Scientist: I want to understand the surface this binder covers. The target is an Imm33 domain-containing immunity protein from Cobetia, and the binder is a nanobody of 118 residues. Each chain is numbered sequentially as shown here.

Target: MVLSELQIAMCEKHDAEYKPCMLSEIAGVAIDTVGLQPIQGVRLEGVKGETGWYLWAGDYSDTDDFFKPVHLEHIDKFFPEVKSYLGLGAGYKFIIDDEGYEDVWYEGCS

Starting binder: QVQLVESGGGLVQPGGSLRLSCAASGFTFSNYWMNWYRQVPGQGLEWVTSIIPAGYKFYADSVKGRFTVSRDNPKSTVSLQMNSLKPEDTGVYYCMAEIRSRNREEHWGQGTQVTVSS

Predicted complex (target, then binder):
Amino acid sequence: MVLSELQIAMCEKHDAEYKPCMLSEIAGVAIDTVGLQPIQGVRLEGVKGETGWYLWAGDYSDTDDFFKPVHLEHIDKFFPEVKSYLGLGAGYKFIIDDEGYEDVWYEGCS
Amino acid sequence: QVQLVESGGGLVQPGGSLRLSCAASGFTFSNYWMNWYRQVPGQGLEWVTSIIPAGYKFYADSVKGRFTVSRDNPKSTVSLQMNSLKPEDTGVYYCMAEIRSRNREEHWGQGTQVTVSS
């Protein structure tokens, strides 16, 4: 299946409208958490040029630079596992691990 | 031992404000997803708001624009500022702390009563 088909299927599974990202858009990625579990994502309302996605693994840290700006075309370098979830719109969240755990839910944006 | 203690509830007139507080102990507060729920008379539990470890906030449509959630990780507290209160906001407000994972953790406070009535 191509990536767009995987993203659309994920949206259908959760009764969500498909909201794809542009590969040139930026996500916040906690690069230093690569390799940890579980992988977590939240999608906020994005401004122009931003997806609204914030992605990390394991524990959150309060450091000012925990999330780095990453163009989505480079996401495979950090969290290839998240790609099928990135079509979920603002207000969606997910938590996944490497043993098949998946939790996807919606709570409204601020 | 894990404890969540809500406070700040009371009786207030429509249009008024209240500030709820939730004091947490017995766990690493900064890693928990924090939530407020309410039990409205004659209805089930209703999700009100969440604030995740990173500080991003999520609100039910019914309270958006009127309620503001915040957290203070060093003090292990969550607050809910409730403005422009309506009679339908009446209920028992619960603080809930969770880790969503294969080994899910959920911790609930005992609740604080909010009554909005003239």
């Amino acid at each position: 299946m191509v990536l767009s088909e995987l993203q659309i299927a994920m949206c259908e599974k959760h009764d969500a409208e498909y909201k794809p990202c542009m590969l040139s858009e930026i996500a916040g990625v906690a690069i230093d958490t690569v390799g940890l579990q579980p992988i977590q994502g939240v999608r906020l309302e994005g401004v122009k040029g931003e997806t609204g996605w914030y992605l990390w693994a394991g524990d959150y840290s309060d450091t000012d630079d925990f999330f780095k700006p990453v163009h989505l075309e480079h996401i495979d370098k950090f969290f290839p596992e998240v790609k099928s979830y990135l079509g979920l719109g603002a207000g969606y969240k997910f938590i996944i691990d490497d043993e098949g755990y998946e939790d996807v839910w919606y709570e409204g944006c601020s | 031992q894990v404890q969540l203690v809500e406070s700040g509830g009371g009786l207030v007139q429509p249009g008024g404000s209240l500030r709820l507080s939730c004091a947490a102990s017995g766990f690493t507060f900064s890693n928990y997803w924090m939530n407020w729920y309410r039990q409205v008379p004659g209805q089930g539990l209703e999700w009100v708001t969440s604030i995740i470890p990173a500080g991003y906030k999520f609100y039910a449509d019914s309270v958006k624009g009127r309620f503001t959630v915040s957290r203070d990780n060093p003090k292990s507290t969550v607050s809910l500022q409730m403005n422009s209160l309506k009679p339908e906001d009446t209920g028992v407000y619960y603080c809930m702390a969770e880790i969503r994972s294969r080994n899910r953790e959920e911790h609930w406070g005992q609740g604080t009563q909010v009554t909005v009535s003239s």

What does the covered surface look like?

Colleague: It has three characters. One is a greasy, aromatic patch on the target's strands, with Val42, Leu44, Tyr54 and Trp105, and Tyr60 nearby. The next is an acidic stretch: Asp97, Glu99 and Asp103. The last is the tail of the chain, from Glu107 to Ser110, which offers mostly backbone. In the starting model, the binder's second loop, CDR2, covers the greasy patch and the tail, while Arg100 and Arg102 in CDR3 face the acids. Both the structures and the verdicts on binding are computed: the labels come from scoring predicted interfaces, not from measurements.

Scientist: Start in CDR2, then. Is A54G predicted to be good or bad for binding?

Colleague: Bad, by the prediction. The binder's Ala54 rests against the target's Tyr60. The model can't place the glycine version with confidence, so there are no new contacts to read. Glycine has no side chain to offer that ring, which may be the cost. The reference stays as it is.

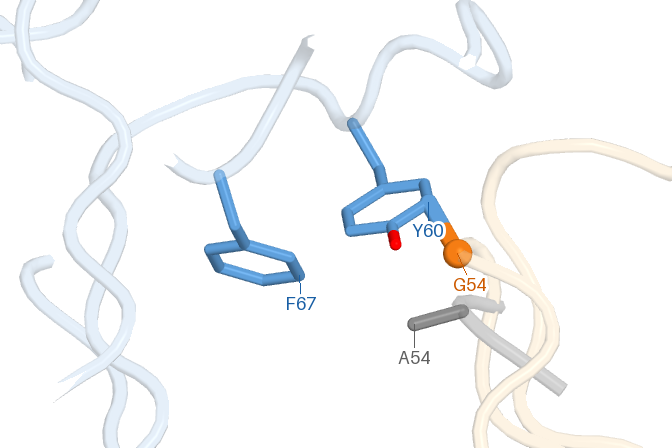
A54G, with the old side chain in gray, the new one in orange and the target's Tyr60 and Phe67 in blue. Dashes in these pictures mark polar contacts in a single prediction; the text counts only contacts that most of the models share.

Scientist: Is the K57Y variant a stronger binder than the reference, according to the model?

Colleague: No, it is predicted to be weaker. Lys57 also sits in CDR2, and its recorded contact is a hydrogen bond from its backbone to the target's Ser110. Tyrosine has a backbone too, so that contact alone doesn't explain the loss, and the variant has no trustworthy pose to consult. The starting design remains the reference.

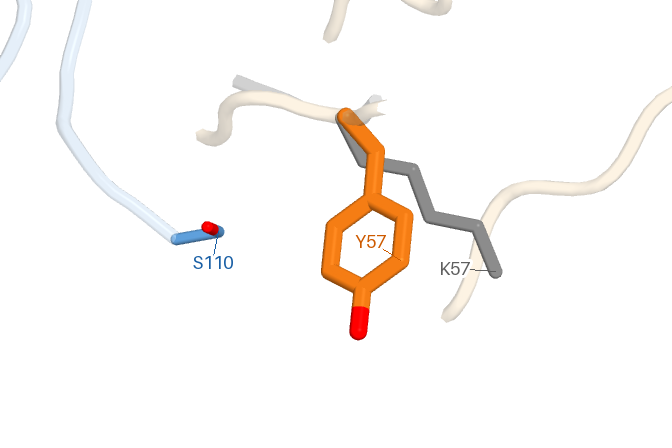
K57Y beside the target's Ser110.

Scientist: Now a pair, F58R/R102T, one edit in CDR2 and one in CDR3. Does it sacrifice predicted binding strength?

Colleague: Yes, the model expects strength to be sacrificed. Phe58 lies against the target's Leu44, Lys93, Glu107 and Gly108. Arg102 forms salt bridges with Asp97 and Glu99, bonds to the backbone of Glu99 and covers Tyr101. The new interface isn't predicted confidently. Threonine has no charge to pair with those acids, which probably hurts, but the two edits can't be separated here. The reference is unchanged.

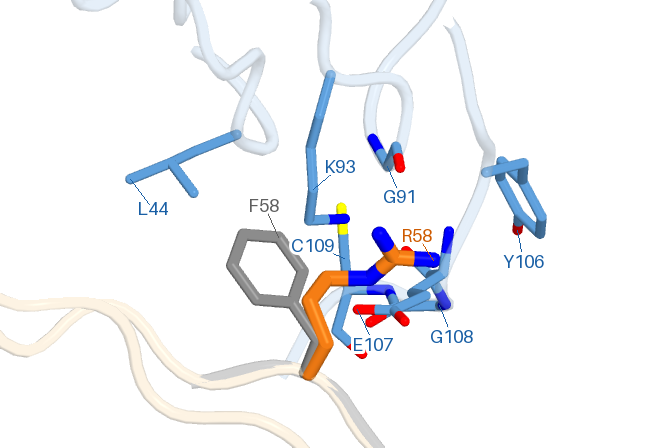
F58R laid onto the earlier design's pose, near the target's Leu44, Lys93, Glu107 and Gly108.

Scientist: A54G/R102G: good or bad for binding, as predicted?

Colleague: Bad. A54G was already predicted to be weaker alone, so it may account for some of this. R102G also removes the whole side chain that reaches Asp97 and Glu99, though its own share isn't isolated. Again the model settles on no reliable pose, and the reference stands.

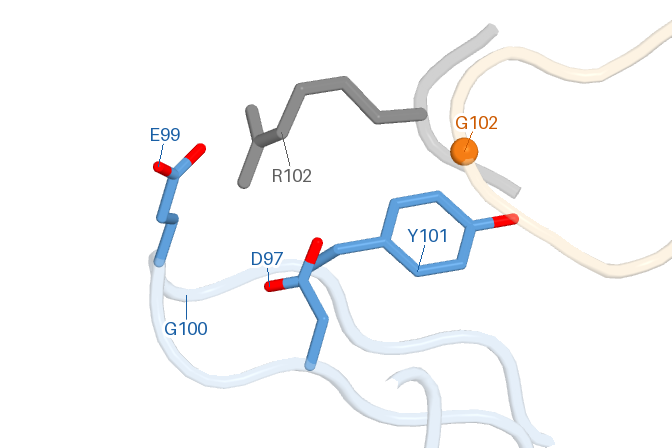
R102G laid onto the earlier design's pose, near the target's Asp97, Glu99 and Tyr101.

Scientist: What about swapping one aromatic for another? Is the F58W variant predicted to be a stronger binder than the reference?

Colleague: No, weaker. Phe58 touches the target's Leu44 and Lys93 on one side and Glu107 and Gly108 on the other. Tryptophan keeps the aromatic character but is larger, so a lack of room is a reasonable guess. The uncertain pose can't confirm it. Phe58 stays in the reference.

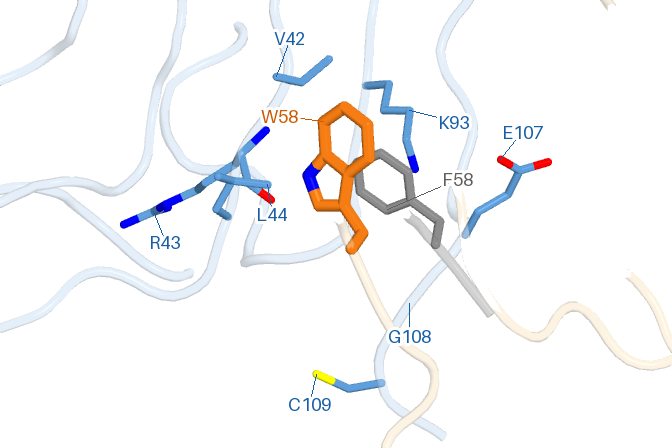
F58W among the target's Val42, Leu44, Lys93, Glu107 and Gly108.

Scientist: And the reverse swap in CDR1, W33F? Does it sacrifice modelled binding strength?

Colleague: No, strength is predicted to be about the same. Trp33 touches the target's Val42, Trp56, Lys93 and Trp105. Phenylalanine is smaller but still aromatic and greasy, which may be enough here, although its pose is too uncertain to show which contacts survive. With no gain, the edit isn't carried forward.

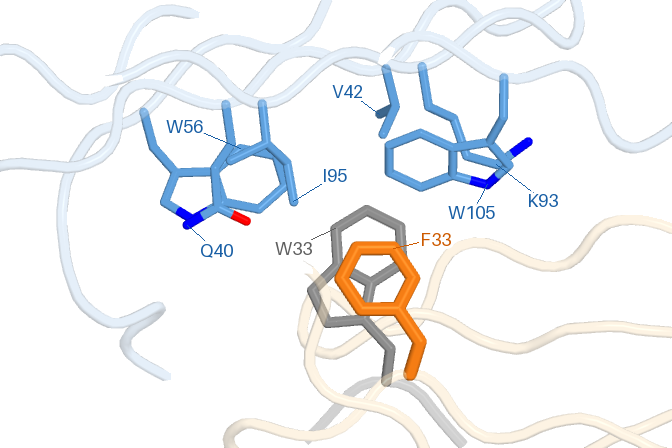
W33F near the target's Val42, Trp56, Lys93 and Trp105.

Scientist: Back to CDR2 with Y56R/Y59D. Good or bad for predicted binding?

Colleague: Bad. Tyr56 lies on the target's Leu44 and Tyr54. Tyr59 pairs backbone to backbone with Gly108 and touches Ser110. The edits bring in two charged side chains, and arginine looks a poor match for the greasy patch under position 56. That is an inference about half of a pair, without a confident pose behind it. The reference doesn't move.

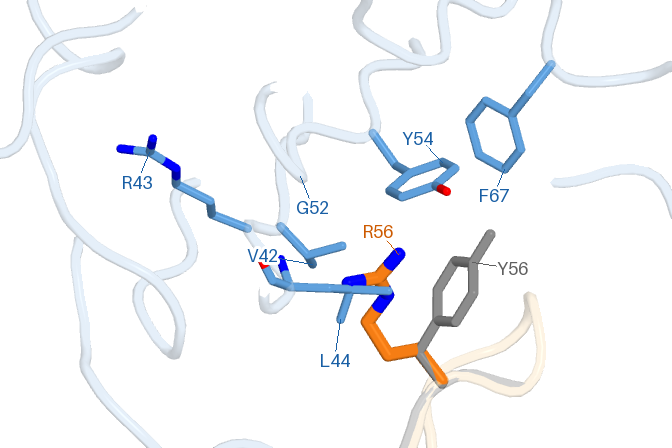
Y56R laid onto the earlier design's pose, near the target's Leu44, Tyr54 and Phe67.

Scientist: K57Q/Y59I touches two of the same loop positions. Is that variant a stronger binder than the reference, by prediction?

Colleague: Yes, stronger, so it becomes the new reference. Both positions keep their old contacts: Gln57 its backbone bond to Ser110, Ile59 its backbone pairing with Gly108 and its touch on Ser110. What changes is nearby, where Ile52 reaches the target's Trp56, Tyr56 reaches Phe67 and Phe58 reaches Val42. The gain may come from this fuller greasy contact, but neither edit can claim it alone.

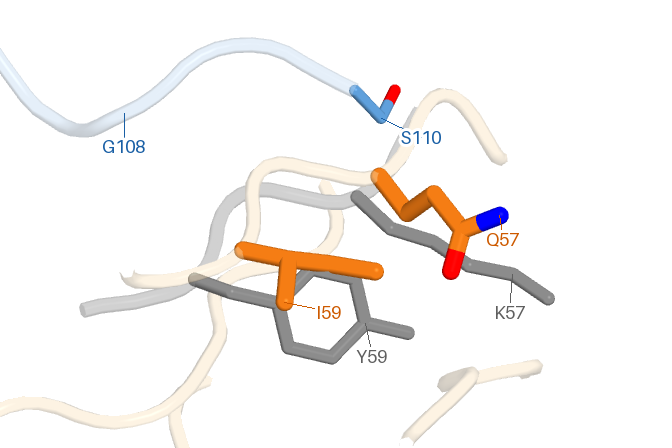
K57Q and Y59I beside the target's Gly108 and Ser110.

Scientist: On that new reference, does Y56F sacrifice predicted strength?

Colleague: No, strength is predicted to improve, and Phe56 is carried forward. The tyrosine touched the target's Leu44, Tyr54 and Phe67. Phenylalanine keeps all three and adds Val42, while Phe58 gives up a contact with Gly91. Losing a polar hydroxyl probably suits such greasy surroundings.

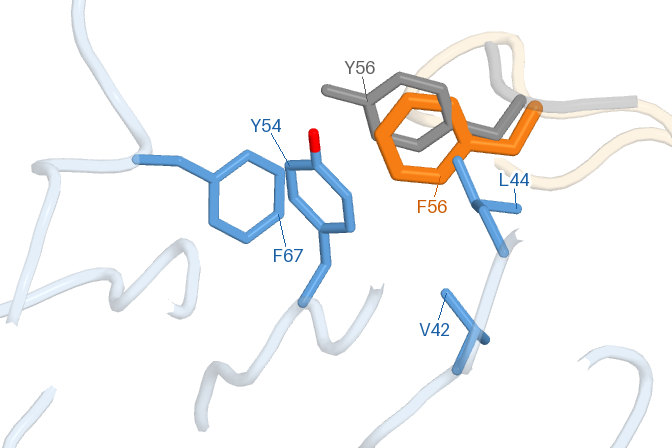
Y56F among the target's Val42, Leu44, Tyr54 and Phe67.

Scientist: Next is S50N, at the start of CDR2. Good or bad for binding in the model?

Colleague: Good, and Asn50 joins the reference. Serine and asparagine both hydrogen-bond to the target's Glu107, so the listed contact is the same. Elsewhere, Ala54 gains Phe67, Trp33 loses Trp56, and the binder's Glu98 comes close to Glu107, a clash of like charges. These mixed changes don't really explain the improvement.

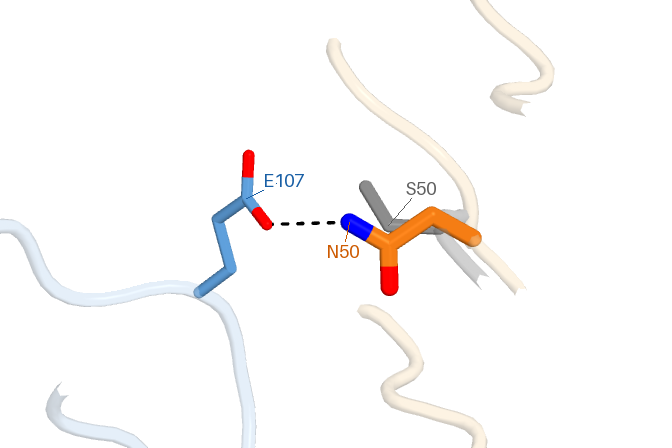
S50N beside the target's Glu107.

Scientist: P53L/R102Y pairs a CDR2 edit with a CDR3 edit. Is it predicted to bind more strongly than the reference?

Colleague: No, far weaker. Leu53 actually gains, touching the target's Trp56 and Phe67 as well as the Tyr60 that proline already met. Tyr102, however, only grazes Asp97, and Arg102's salt bridges to Asp97 and Glu99 are gone. So is the backbone bond from the binder's Ser101 to the target's Tyr101. The missing positive charge is the likelier culprit, though the pair doesn't prove it. Pro53 and Arg102 stay.

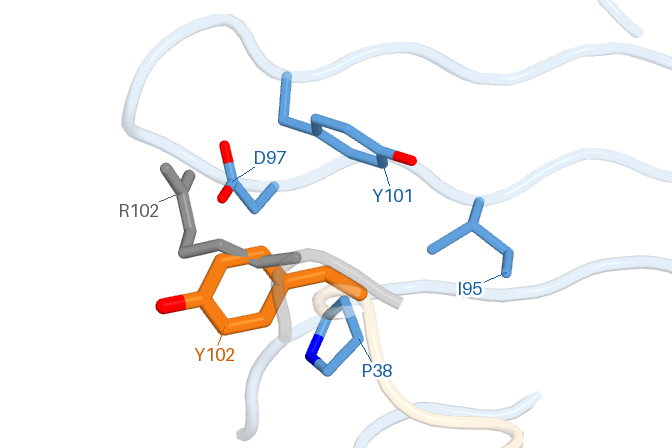
R102Y with the old binder laid onto the new pose, near the target's Ile95, Asp97 and Tyr101.

Scientist: Position 56 again, now F56W. Does that sacrifice predicted binding strength?

Colleague: No, strength is predicted to improve once more, and Trp56 enters the reference. It touches the same four target residues as Phe56: Val42, Leu44, Tyr54 and Phe67. A larger aromatic surface may cover them better. Around it, Phe58 gains Cys109 and Ile59 gains contacts with Gly108 and Ser110. Against that, Ile52 loses Val42 and Ala54 loses Phe67.

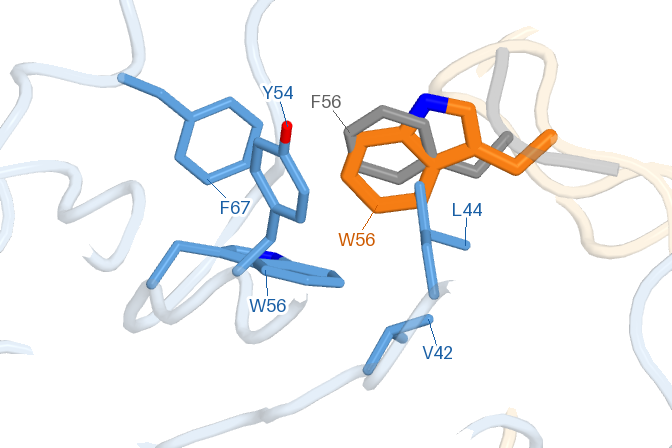
F56W among the target's Val42, Leu44, Tyr54 and Phe67.

Scientist: Two neighbours in CDR3 next, S101L/R102T. Good or bad, as predicted?

Colleague: Bad, by a wide margin. In the reference, Ser101 bonds through its backbone to the target's Tyr101, and Arg102 holds Asp97 and Glu99. Threonine can't replace that positive charge, which is the simplest partial explanation. With no dependable pose, leucine's share stays unknown. The reference holds.

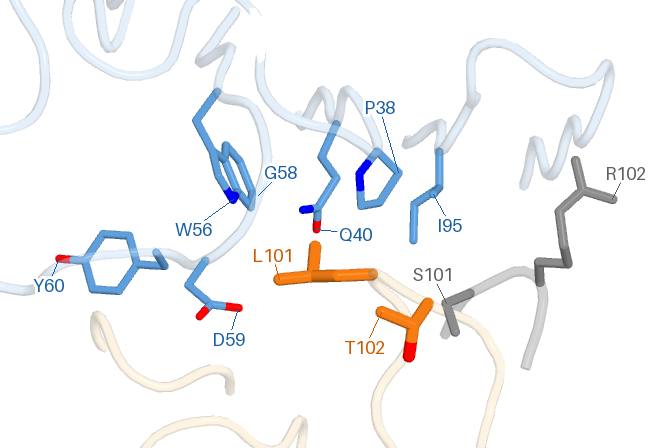
S101L and R102T laid onto the earlier design's pose, near the target's Pro38, Trp56, Asp59 and Ile95.

Scientist: Is the P53T/W56Y variant predicted to be a stronger binder than the reference?

Colleague: No, again far weaker. Thr53 still touches the target's Tyr60. Tyr56 keeps Leu44, Tyr54 and Phe67 but loses Val42. Ile52 picks up Val42 and Phe58 picks up Gly91, so the contact changes look too small for so large a drop. The smaller, more polar ring at 56 may contribute, but this pair can't show how much. Both edits are dropped.

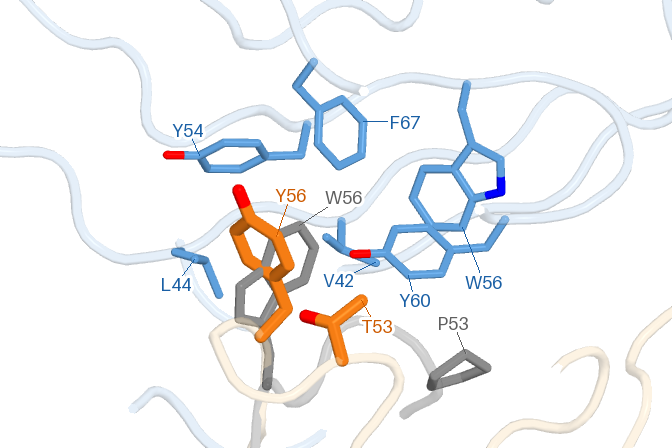
P53T and W56Y near the target's Val42, Leu44, Tyr54 and Tyr60.

Scientist: I59T/S101D puts a polar group in CDR2 and an acid in CDR3. Does it sacrifice strength in the prediction?

Colleague: Yes, strength is predicted to be sacrificed, though the contacts hardly say why. Thr59 keeps the backbone pairing with Gly108 and adds a hydrogen bond to Ser110. Asp101 keeps the backbone bond to the target's Tyr101. There are even gains at Asn31, Ile52 and Arg100. One possibility is that another negative charge is unwelcome near an acidic stretch. The reference keeps Ile59 and Ser101.

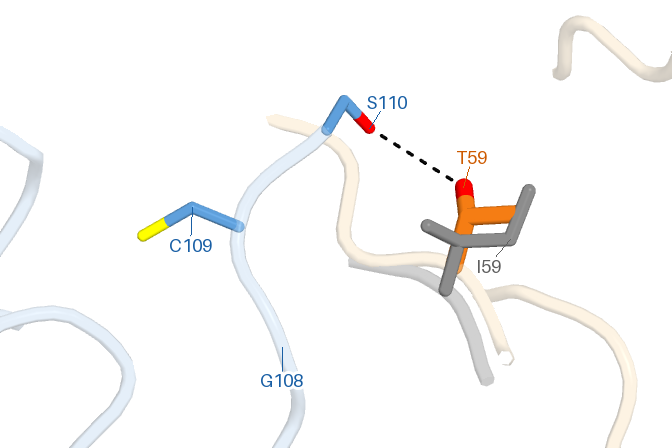
I59T beside the target's Gly108, Cys109 and Ser110.

Scientist: R102E changes only that arginine. Good or bad for predicted binding?

Colleague: Bad, and the predicted loss is large. This time position 102 is tested alone. Arginine pairs with the target's Asp97 and Glu99; glutamate would set a negative charge against two others, and repulsion is the natural inference. The model finds no convincing pose for it. Arg102 stays.

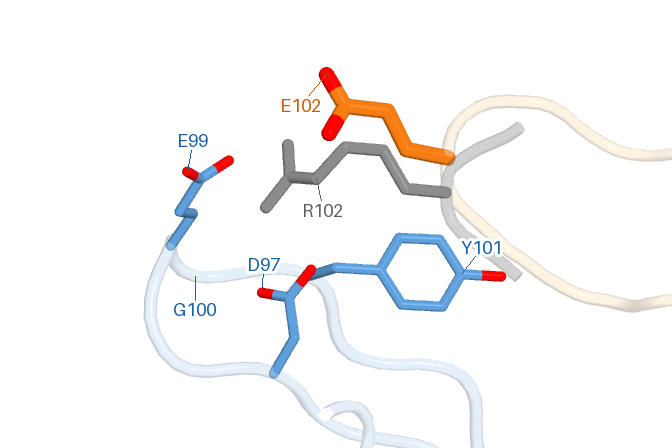
R102E near the target's Asp97, Glu99 and Tyr101.

Scientist: Q57T/S101Y, then. Is it a stronger binder than the reference, by prediction?

Colleague: Yes, stronger, and both edits are carried forward. Gln57 had only slight contact with the target's tail, whereas Thr57 hydrogen-bonds to Ser110 through both backbone and side chain. The binder's new Tyr101 lies against the target's Pro38, Ile95, Asp97 and Tyr101, and hydrogen-bonds to Asp97. Each edit adds contacts, so both may help, but their shares aren't separated.

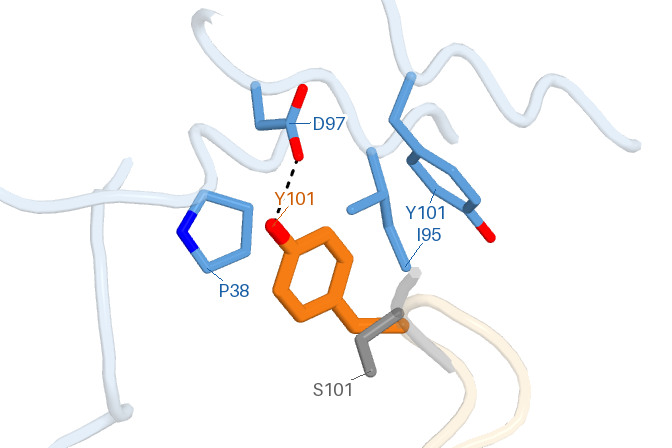
S101Y near the target's Pro38, Ile95, Asp97 and Tyr101.

Scientist: With that as the reference, does W56Y on its own sacrifice predicted strength?

Colleague: Yes, it is predicted to be weaker. Tyr56 keeps Leu44, Tyr54 and Phe67 but loses Val42, and the neighbouring Thr57 loses its hydrogen bonds to Ser110. New contacts from Trp47, Ile52 and Phe58 don't make up for it. The smaller ring probably fills this greasy site less well. Trp56 stays.

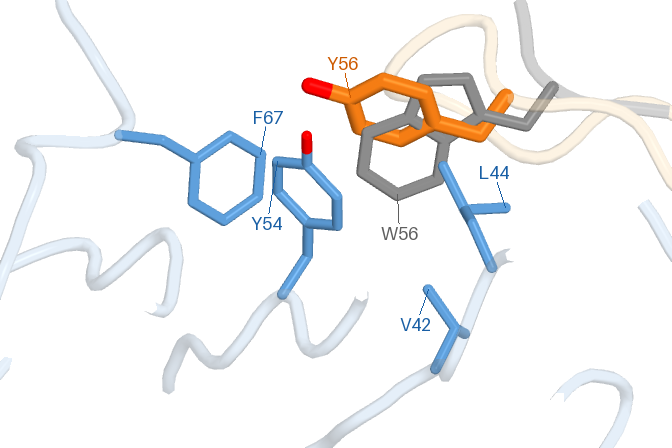
W56Y among the target's Val42, Leu44, Tyr54 and Phe67.

Scientist: And R100Y/Y101K, which moves the tyrosine one place along CDR3. Good or bad, in the model?

Colleague: Bad. Tyr100 takes over all the contacts the binder's Tyr101 had, including the hydrogen bond to Asp97. Lys101 finds a salt bridge with the target's Asp59, and Arg102 gains one with Asp98. But Arg100's salt bridge with Asp103 and its contact with Trp105 are lost, which may outweigh the gains. The pair is not kept.

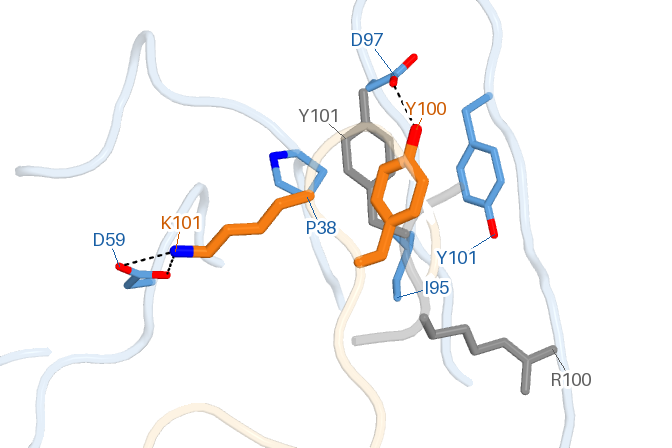
R100Y and Y101K with the old binder laid onto the new pose, near the target's Pro38, Asp59, Ile95 and Asp97.

Scientist: So which design ends up best?

Colleague: The one carrying S50N, Y56W, K57T, Y59I and S101Y relative to the start. It is predicted to be far stronger than the starting design, with a confidently modelled interface.

Final binder: QVQLVESGGGLVQPGGSLRLSCAASGFTFSNYWMNWYRQVPGQGLEWVTNIIPAGWTFIADSVKGRFTVSRDNPKSTVSLQMNSLKPEDTGVYYCMAEIRYRNREEHWGQGTQVTVSS

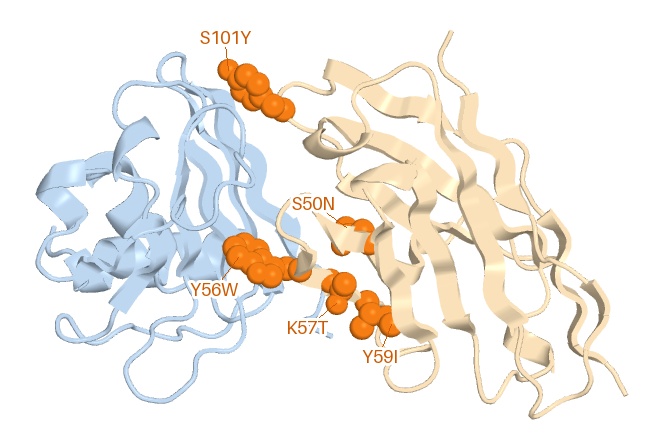
The whole final complex, with the target in pale blue, the binder in pale orange and the side chains that differ from the start as orange spheres.

Scientist: What does this target want from a binder, then?

Colleague: The predictions favor a large, greasy aromatic at position 56, over the target's Val42, Leu44, Tyr54 and Phe67. Phenylalanine beats tyrosine there, tryptophan beats phenylalanine, and going back to tyrosine costs strength. Position 58 favors phenylalanine: tryptophan alone is weaker, and arginine appears only in a losing pair. Position 33 is more forgiving, since tryptophan and phenylalanine come out about equal.

In CDR3, keep arginine at 102 to face Asp97 and Glu99. Glutamate alone is far worse, and threonine, glycine and tyrosine all appear in losing pairs. Arg100, facing Asp103, also looks worth keeping, though it was changed only alongside position 101. There, tyrosine arrives in a winning pair, while leucine, aspartate and lysine sit in losing ones.

Along the target's tail, asparagine at 50 is favored for Glu107. Threonine at 57 and isoleucine at 59 look good, but each came in with a partner; tyrosine at 57 is weaker. Keep Ala54, because glycine is weaker, and treat Pro53 with care, since both of its replacements came in pairs that did far worse.

In short, the predictions favor greasy aromatics on the patch, positive charge toward the acids and hydrogen bonds along the tail. They argue against negative charge facing the acids and against trimming the ring at 56. Whether any of these designs really binds is still unknown.